Biochemist: Let's start at L22. It is a leucine on a helix of the target, and four residues of the starting binder pack against it. The target is a Copia-like N-terminal domain-containing protein from Pentapetalae, perhaps only one domain of it. Its sequence is: MCLVSTLLDGNNYLPWSKTVKLALGAKMKLGFINGKTVKPKEDSEEYEQWIRNDCMVRSWILNSISKEIVEAFLYTSSAHELWEELASRYGESNGPMVYQLQREIASA
The binder is an 80-residue minibinder, and the starting sequence is: PSITFEEFQKRLQELGEGKGSLRDYILISEIFSLSKVSPKELFERLLDAAYDEDEEATVEDFLETLAQNANAIKLALRNQ

The predicted pose of the binder on its target:
Amino acid sequence: MCLVSTLLDGNNYLPWSKTVKLALGAKMKLGFINGKTVKPKEDSEEYEQWIRNDCMVRSWILNSISKEIVEAFLYTSSAHELWEELASRYGESNGPMVYQLQREIASA
Amino acid sequence: PSITFEEFQKRLQELGEGKGSLRDYILISEIFSLSKVSPKELFERLLDAAYDEDEEATVEDFLETLAQNANAIKLALRNQ
Repeated sequence: MCLVSTLLDGNNYLPWSKTVKLALGAKMKLGFINGKTVKPKEDSEEYEQWIRNDCMVRSWILNSISKEIVEAFLYTSSAHELWEELASRYGESNGPMVYQLQREIASA
Repeated sequence: PSITFEEFQKRLQELGEGKGSLRDYILISEIFSLSKVSPKELFERLLDAAYDEDEEATVEDFLETLAQNANAIKLALRNQ
């Protein structure tokens, strides 16, 4: 299942992430990406349902990422870890820094 | 953001009375028509998903965000 009509392509993180969060919010799964649905103890009764949901959310997010870049995220082990890695690599804070460095190099 | 459900309801009602975008009114009304929970509960879920706790947004920003993402939200709701 894919949560979006336009896959993440490295240039559309902000609108893509908003759409994904809204879709997960509507499904009551937002807690799996923001850390609020905490992983229970593996021997608890809640664990099997939690891990099933976490794997499902992770799969939905991976299917919402373009094939060109998705392989870099397959190492992640939870929906929350996946979401944090995506924010780290594609968050807006990286774009202005890369642009500024490119300008400094060009003017050197 | 500090958007209340009452403020959201009032502004959405005003769209339906012709005091704003008819298209946005239709799209947002379709979202809420698919809800299996109360309108207030769905509002809270979508507001929490749309903005971080310290992020600033007006009710007009939120209405626009819902309209722009209506197809993804409706698809997500239909699978429940």

Structural biologist: Those four are L46 and A49 on helix 3, and N69 and I73 on helix 4. Around L22 lie other greasy or small residues, A23, A26, M28 and L30, ringed by lysines K18, K21, K27 and K36. Everything we say about structure or binding comes from a prediction model; no assay stands behind it.

Biochemist: The starting design is our first parent sequence. One trial combines E41->F, A50->R and N79->H. E41 on helix 3 only grazes M28, A50 on the same helix makes a backbone hydrogen bond to K18, and N79 near the end of helix 4 lightly touches M1 and K27. Does this variant show enhanced affinity over the parent sequence?

Structural biologist: No, the predicted affinity is diminished, and by a large margin. The model finds no reliable placement for the variant, so there are no new contacts to read. A long, charged arginine may be hard to fit at 50, but the three replacements come together and none can be blamed alone. The parent stays.

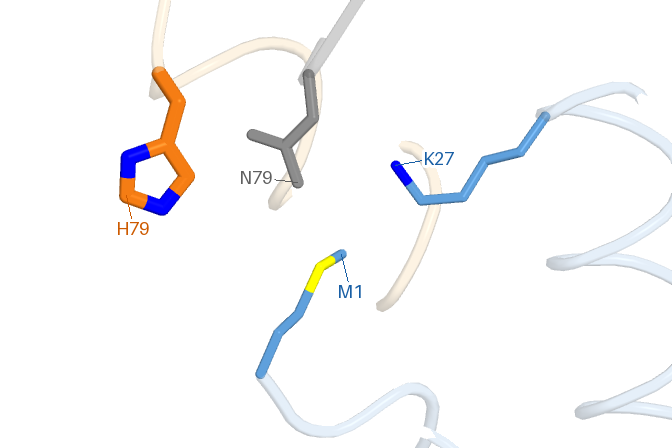
N79->H near target residues M1 and K27, laid onto the earlier design's pose, with the old side chain in gray, the new one in orange and the target in blue. Dashes in these pictures mark polar contacts in a single prediction; the text follows the consensus of the predictions, so the two can differ.

Biochemist: Next is T65->H. T65 is on helix 4 and packs against K18. Is binding to the target worse or better with this replacement?

Structural biologist: Worse, in the prediction. H65 still packs against K18 and also reaches L22, but A49 loses its packing on K21 and L30. The bulkier ring may disturb the fit nearby, so one added contact does not pay for two lost. The parent is unchanged.

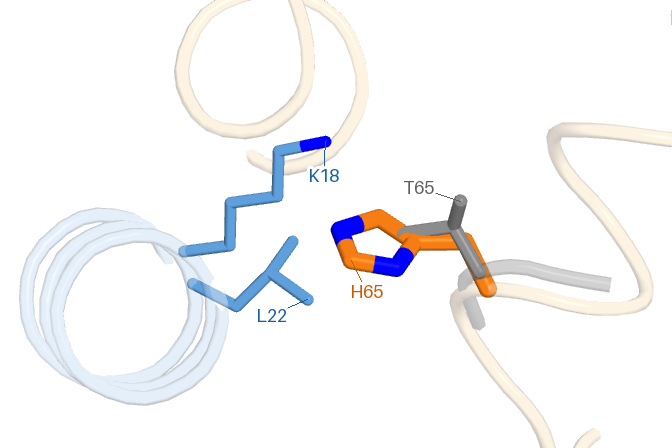
T65->H beside target residues K18 and L22.

Biochemist: Now A72->G, also on helix 4, where A72 lightly touches L3, T19 and A23. Which direction does binding move?

Structural biologist: Sharply downward, as predicted. G72 keeps the same light touches. Elsewhere, L42 now packs on A26 and the R45 side chain hydrogen-bonds to the backbone of A26, while A49 loses K21. These contacts don't explain so large a drop. Glycine is flexible and tends to weaken helices, which is a possible cause. The parent stays as it was.

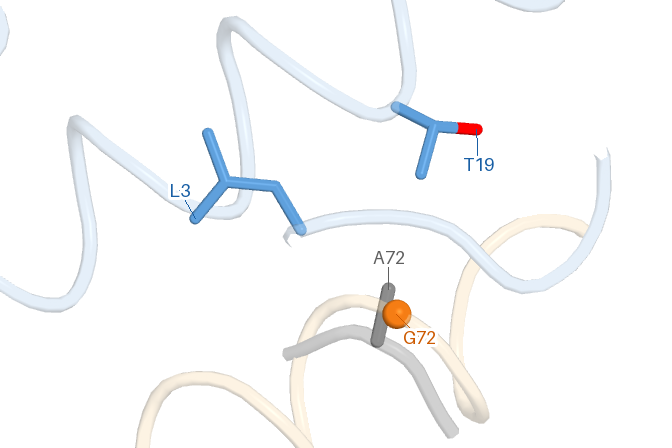
A72->G beside target residues L3 and T19.

Biochemist: The next trial joins L46->M, I73->Y and A76->M. L46 packs on L22 and A26, and I73 on L22. A76 packs on A23 and K27, and its backbone hydrogen-bonds to K27. How does the variant bind compared with the parent sequence?

Structural biologist: It is predicted to bind far more weakly, and the model offers no dependable pose. All three positions face the target, and two of the new side chains are clearly larger than the old, so crowding is a fair guess. The trial can't say which replacement matters most. We keep the parent.

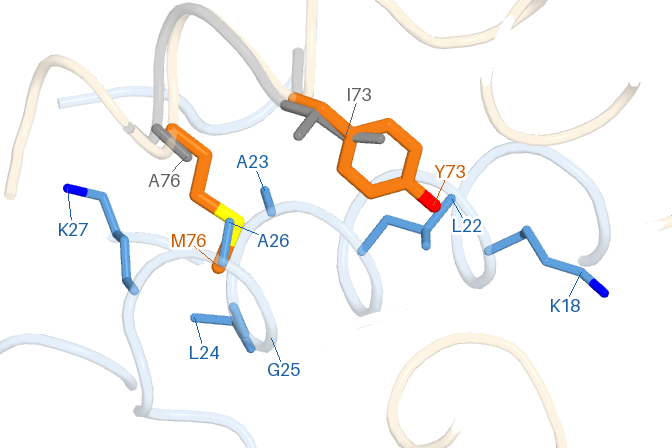
I73->Y and A76->M over target residues K18 to K27, laid onto the earlier design's pose.

Biochemist: Then N69->I. N69, on helix 4, hydrogen-bonds to T19 and packs on both T19 and L22. Should I expect this replacement to boost binding?

Structural biologist: No, expect a steep decline, according to the prediction. The variant's position on the target is left unresolved. Isoleucine is of similar bulk but has no polar group in its side chain, so it cannot replace the hydrogen bond to T19. That loss is the likely reason. The parent remains.

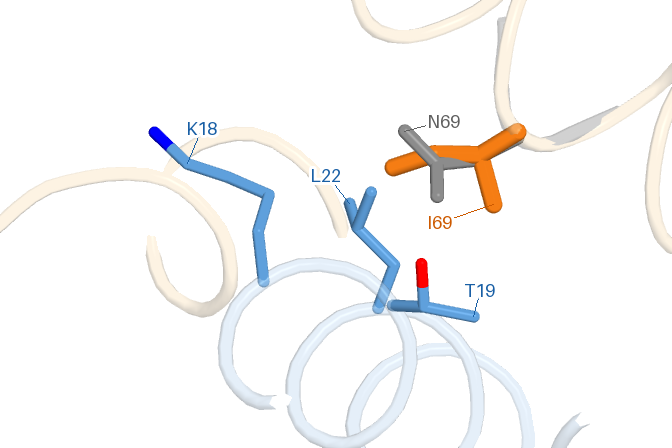
N69->I near target residues K18, T19 and L22, laid onto the earlier design's pose.

Biochemist: A49->N is a single replacement on helix 3, where A49 packs on K21, L22 and L30. We are deciding which designs to keep, so should this variant bind the target worse than the parent sequence?

Structural biologist: Yes, much worse by prediction, again without a trustworthy pose. Asparagine is larger than alanine and polar, and it would sit against two leucines, so both size and polarity probably count against it. The parent carries on unaltered.

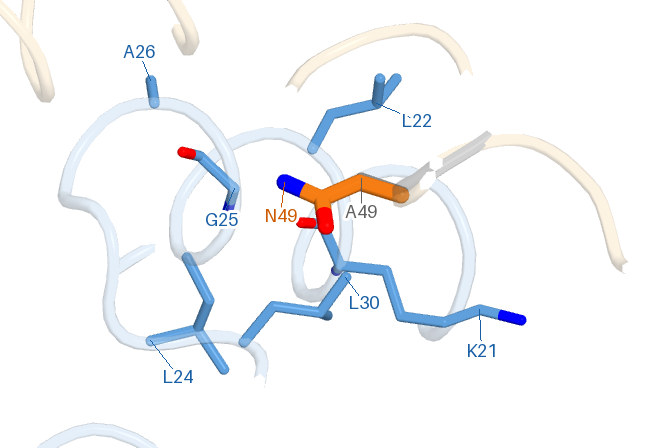
A49->N among target residues K21, L22, L24, G25, A26 and L30, laid onto the earlier design's pose.

Biochemist: One position along is A50->N. As before, A50 offers a backbone hydrogen bond to K18. Does the variant show enhanced affinity?

Structural biologist: No, it is predicted to be greatly diminished. N50 now packs on L22, but the backbone bond to K18 is gone and A49 no longer packs on L30. The larger side chain probably spoils a close approach of the helix. The parent holds its place.

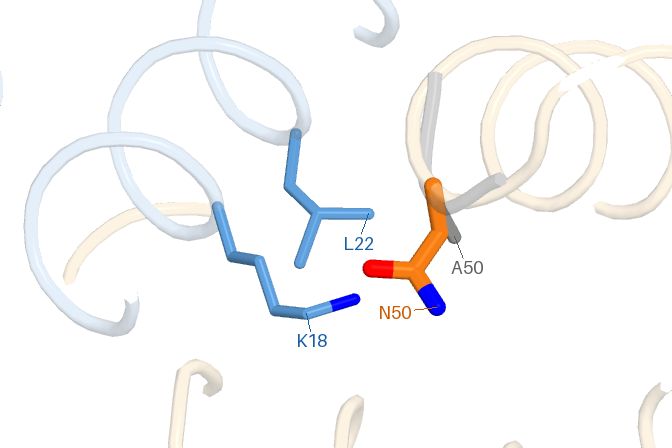
A50->N beside target residues K18 and L22.

Biochemist: D48->E keeps the charge and lengthens the side chain. D48 is on helix 3 and just grazes L30 and K36. Is binding worse or better?

Structural biologist: Better, the model predicts. E48 packs on L30 and forms a salt bridge with K36. The extra length likely lets the acid reach the lysine. E48 is carried forward into the new parent sequence.

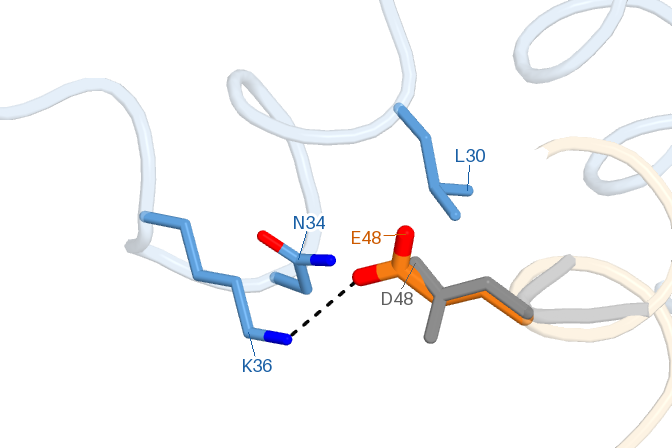
D48->E beside target residues L30, N34 and K36.

Biochemist: E53->D goes the other way, shortening an acid. E53 lies in a loop and lightly touches K36. Which way does binding move?

Structural biologist: Nowhere; the prediction stays flat. D53 has no lasting contact with the target, probably because it is shorter, and the touch it gives up was slight. E53 is retained.

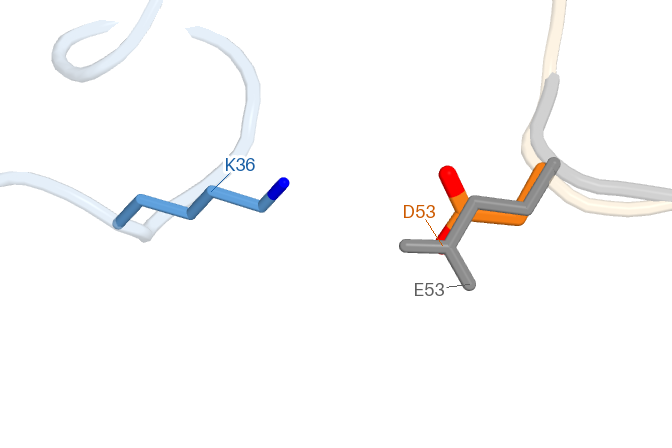
E53->D near target residue K36.

Biochemist: R45->E reverses a charge on helix 3, where R45 packs on M28. How does this variant bind compared with the parent?

Structural biologist: More tightly, in the prediction. E45 still packs on M28, and E48 gains a hydrogen bond to N34. A negative charge probably suits this lysine-rich surface better than a positive one. E45 joins E48 in the parent sequence.

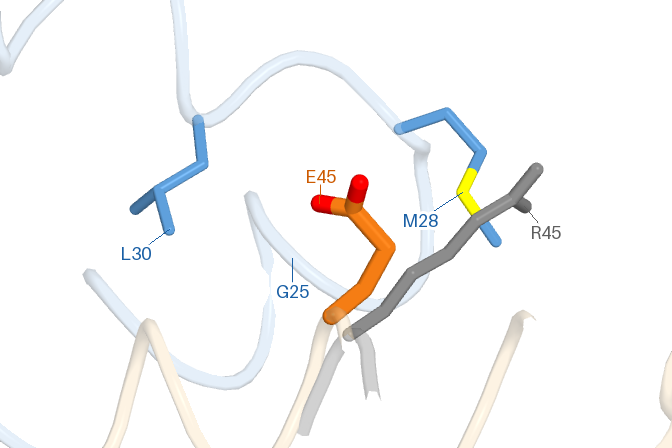
R45->E beside target residues G25, M28 and L30.

Biochemist: The following trial alters both of those, with E45->K and E48->V, plus I73->A. E45 packs on M28; E48 packs on L30, bonds to N34 and pairs with K36; I73 packs on L22. Should I expect a boost?

Structural biologist: No, expect a large decline, by the model's account, with no pose to rely on. Two acids disappear from a lysine-rich area and a greasy side chain shrinks, so lost charge pairing and lost packing may both contribute. Their shares can't be separated. The parent keeps E45, E48 and I73.

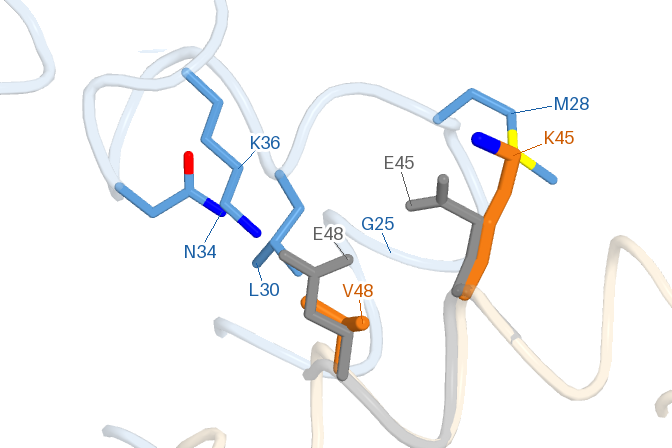
E45->K and E48->V among target residues G25, M28, L30, N34 and K36, laid onto the earlier design's pose.

Biochemist: Now L42->Y, L46->Y and A50->I, all on helix 3. L42 grazes A26 and M28, L46 packs on L22 and A26, and A50 lightly touches K18 and L22. Should this variant bind worse than the parent sequence?

Structural biologist: Yes, far worse in the prediction, and the complex is not modelled with confidence. Three larger side chains on one helix face probably crowd the interface, though the trial doesn't show which does the harm. The parent is untouched.

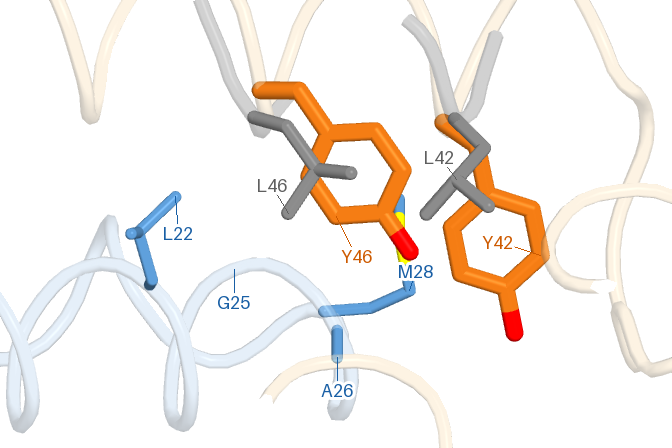
L42->Y and L46->Y near target residues L22, G25, A26 and M28.

Biochemist: Another triple: S21->D in a loop, R23->E on helix 2 and L75->A on helix 4. S21 and R23 have no lasting contact with the target, and L75 only brushes C2. Is affinity enhanced?

Structural biologist: Yes, it is predicted to be enhanced. Yet none of the three new residues holds a steady contact, so the contacts don't explain the gain. Added negative charge might help at a distance near so many lysines, but that is tentative, and no single replacement earns the credit. All three enter the parent, beside E45 and E48.

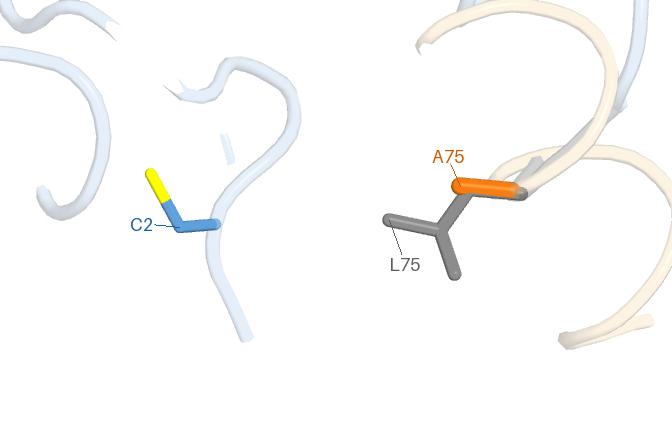
L75->A near target residue C2.

Biochemist: N71->D adds one more acid, on helix 4, where N71 has no steady contact with the target. Is binding worse or better?

Structural biologist: Neither; the predicted binding is about unchanged. D71 is equally out of contact, and E45 loses its packing on G25 without visible cost. An acid this far from the target's residues probably has little to act on. N71 stays in the parent.

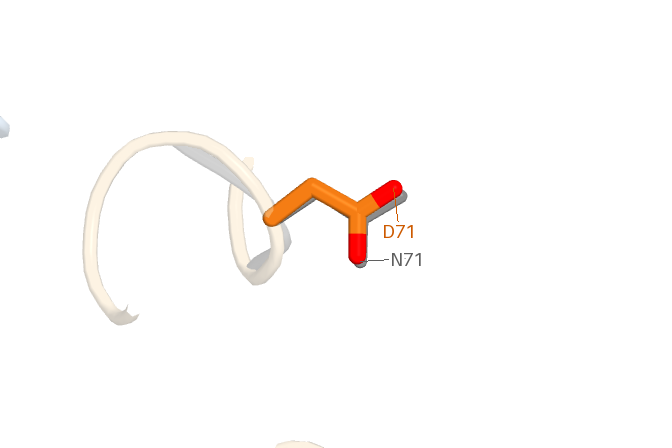
N71->D, with no target residue close enough to be drawn.

Biochemist: Next, P39->E at helix 3, with E60->F and D61->E at helix 4. None of the old residues has a steady contact with the target. Which direction does binding move?

Structural biologist: Strongly downward, the model predicts, and no pose can be trusted. With no contacts at stake beforehand, the interface doesn't tell us why. The three arrive together, so the cause stays open. The parent is kept.

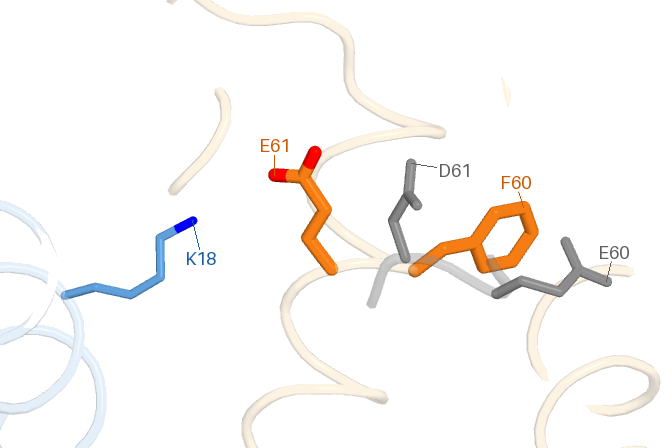
E60->F and D61->E near target residue K18, laid onto the earlier design's pose.

Biochemist: And A76->W alone. A76 packs on A23 and K27, with its backbone bonded to K27. How does this variant bind compared with the parent sequence?

Structural biologist: Far more weakly, by prediction, even though contacts are added. W76 packs on T19, L22, A23 and A26, its side chain hydrogen-bonds to the backbone of L3, and its backbone keeps the bond to K27. E45 also bonds to the backbone of L30, and D52 pairs with K21. But L46 loses L22, and N69 loses both its hydrogen bond and its packing on T19. The big ring system probably displaces those neighbours. The parent stands.

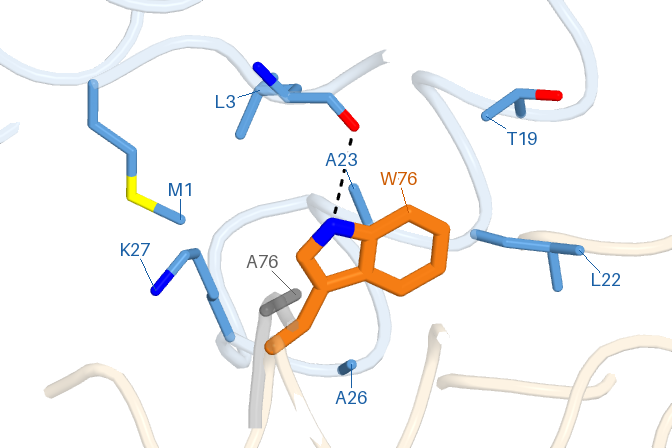
A76->W among target residues M1, L3, T19, L22, A23, A26 and K27.

Biochemist: That was the last trial, so which design is the overall best?

Structural biologist: The parent that carries S21->D, R23->E, R45->E, D48->E and L75->A. It is predicted to bind far better than the starting design, with a confidently modelled interface. Its sequence is: PSITFEEFQKRLQELGEGKGDLEDYILISEIFSLSKVSPKELFEELLEAAYDEDEEATVEDFLETLAQNANAIKAALRNQ

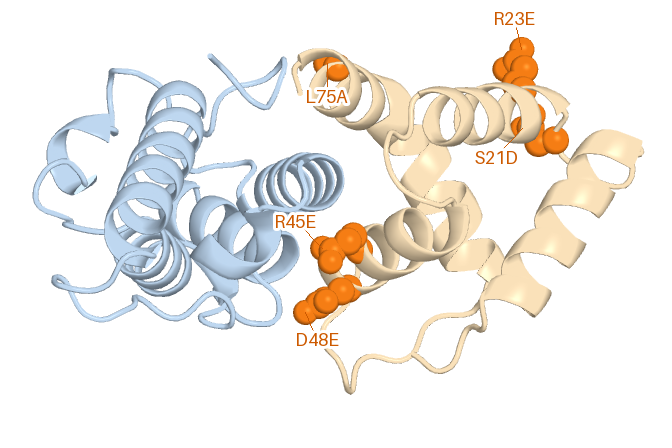
The whole final complex, with the target in pale blue, the binder in pale orange and the side chains that differ from the start as orange spheres.

Biochemist: What, then, does this target want from a binder?

Structural biologist: The predictions favor two helices packed closely over L22 and A26. Positions 49, 50 and 76 want small side chains. Asparagine alone at 49 or 50, and tryptophan alone at 76, are each predicted to be very costly, and the larger residues tried at 50 and 76 in combinations fare no better. Position 69 wants a polar side chain that can bond to T19, and 65 prefers threonine to histidine.

Biochemist: And the greasy and charged positions?

Structural biologist: Leucine at 46 and isoleucine at 73 look worth keeping, though their replacements were only tried in company. At 48, glutamate is favored because it reaches K36 and L30, and at 45 glutamate is favored over arginine. But acids are no cure-all: N71->D changes nothing. The thing to avoid is bulk where the helices sit close, even when it brings extra contacts, as A76->W does.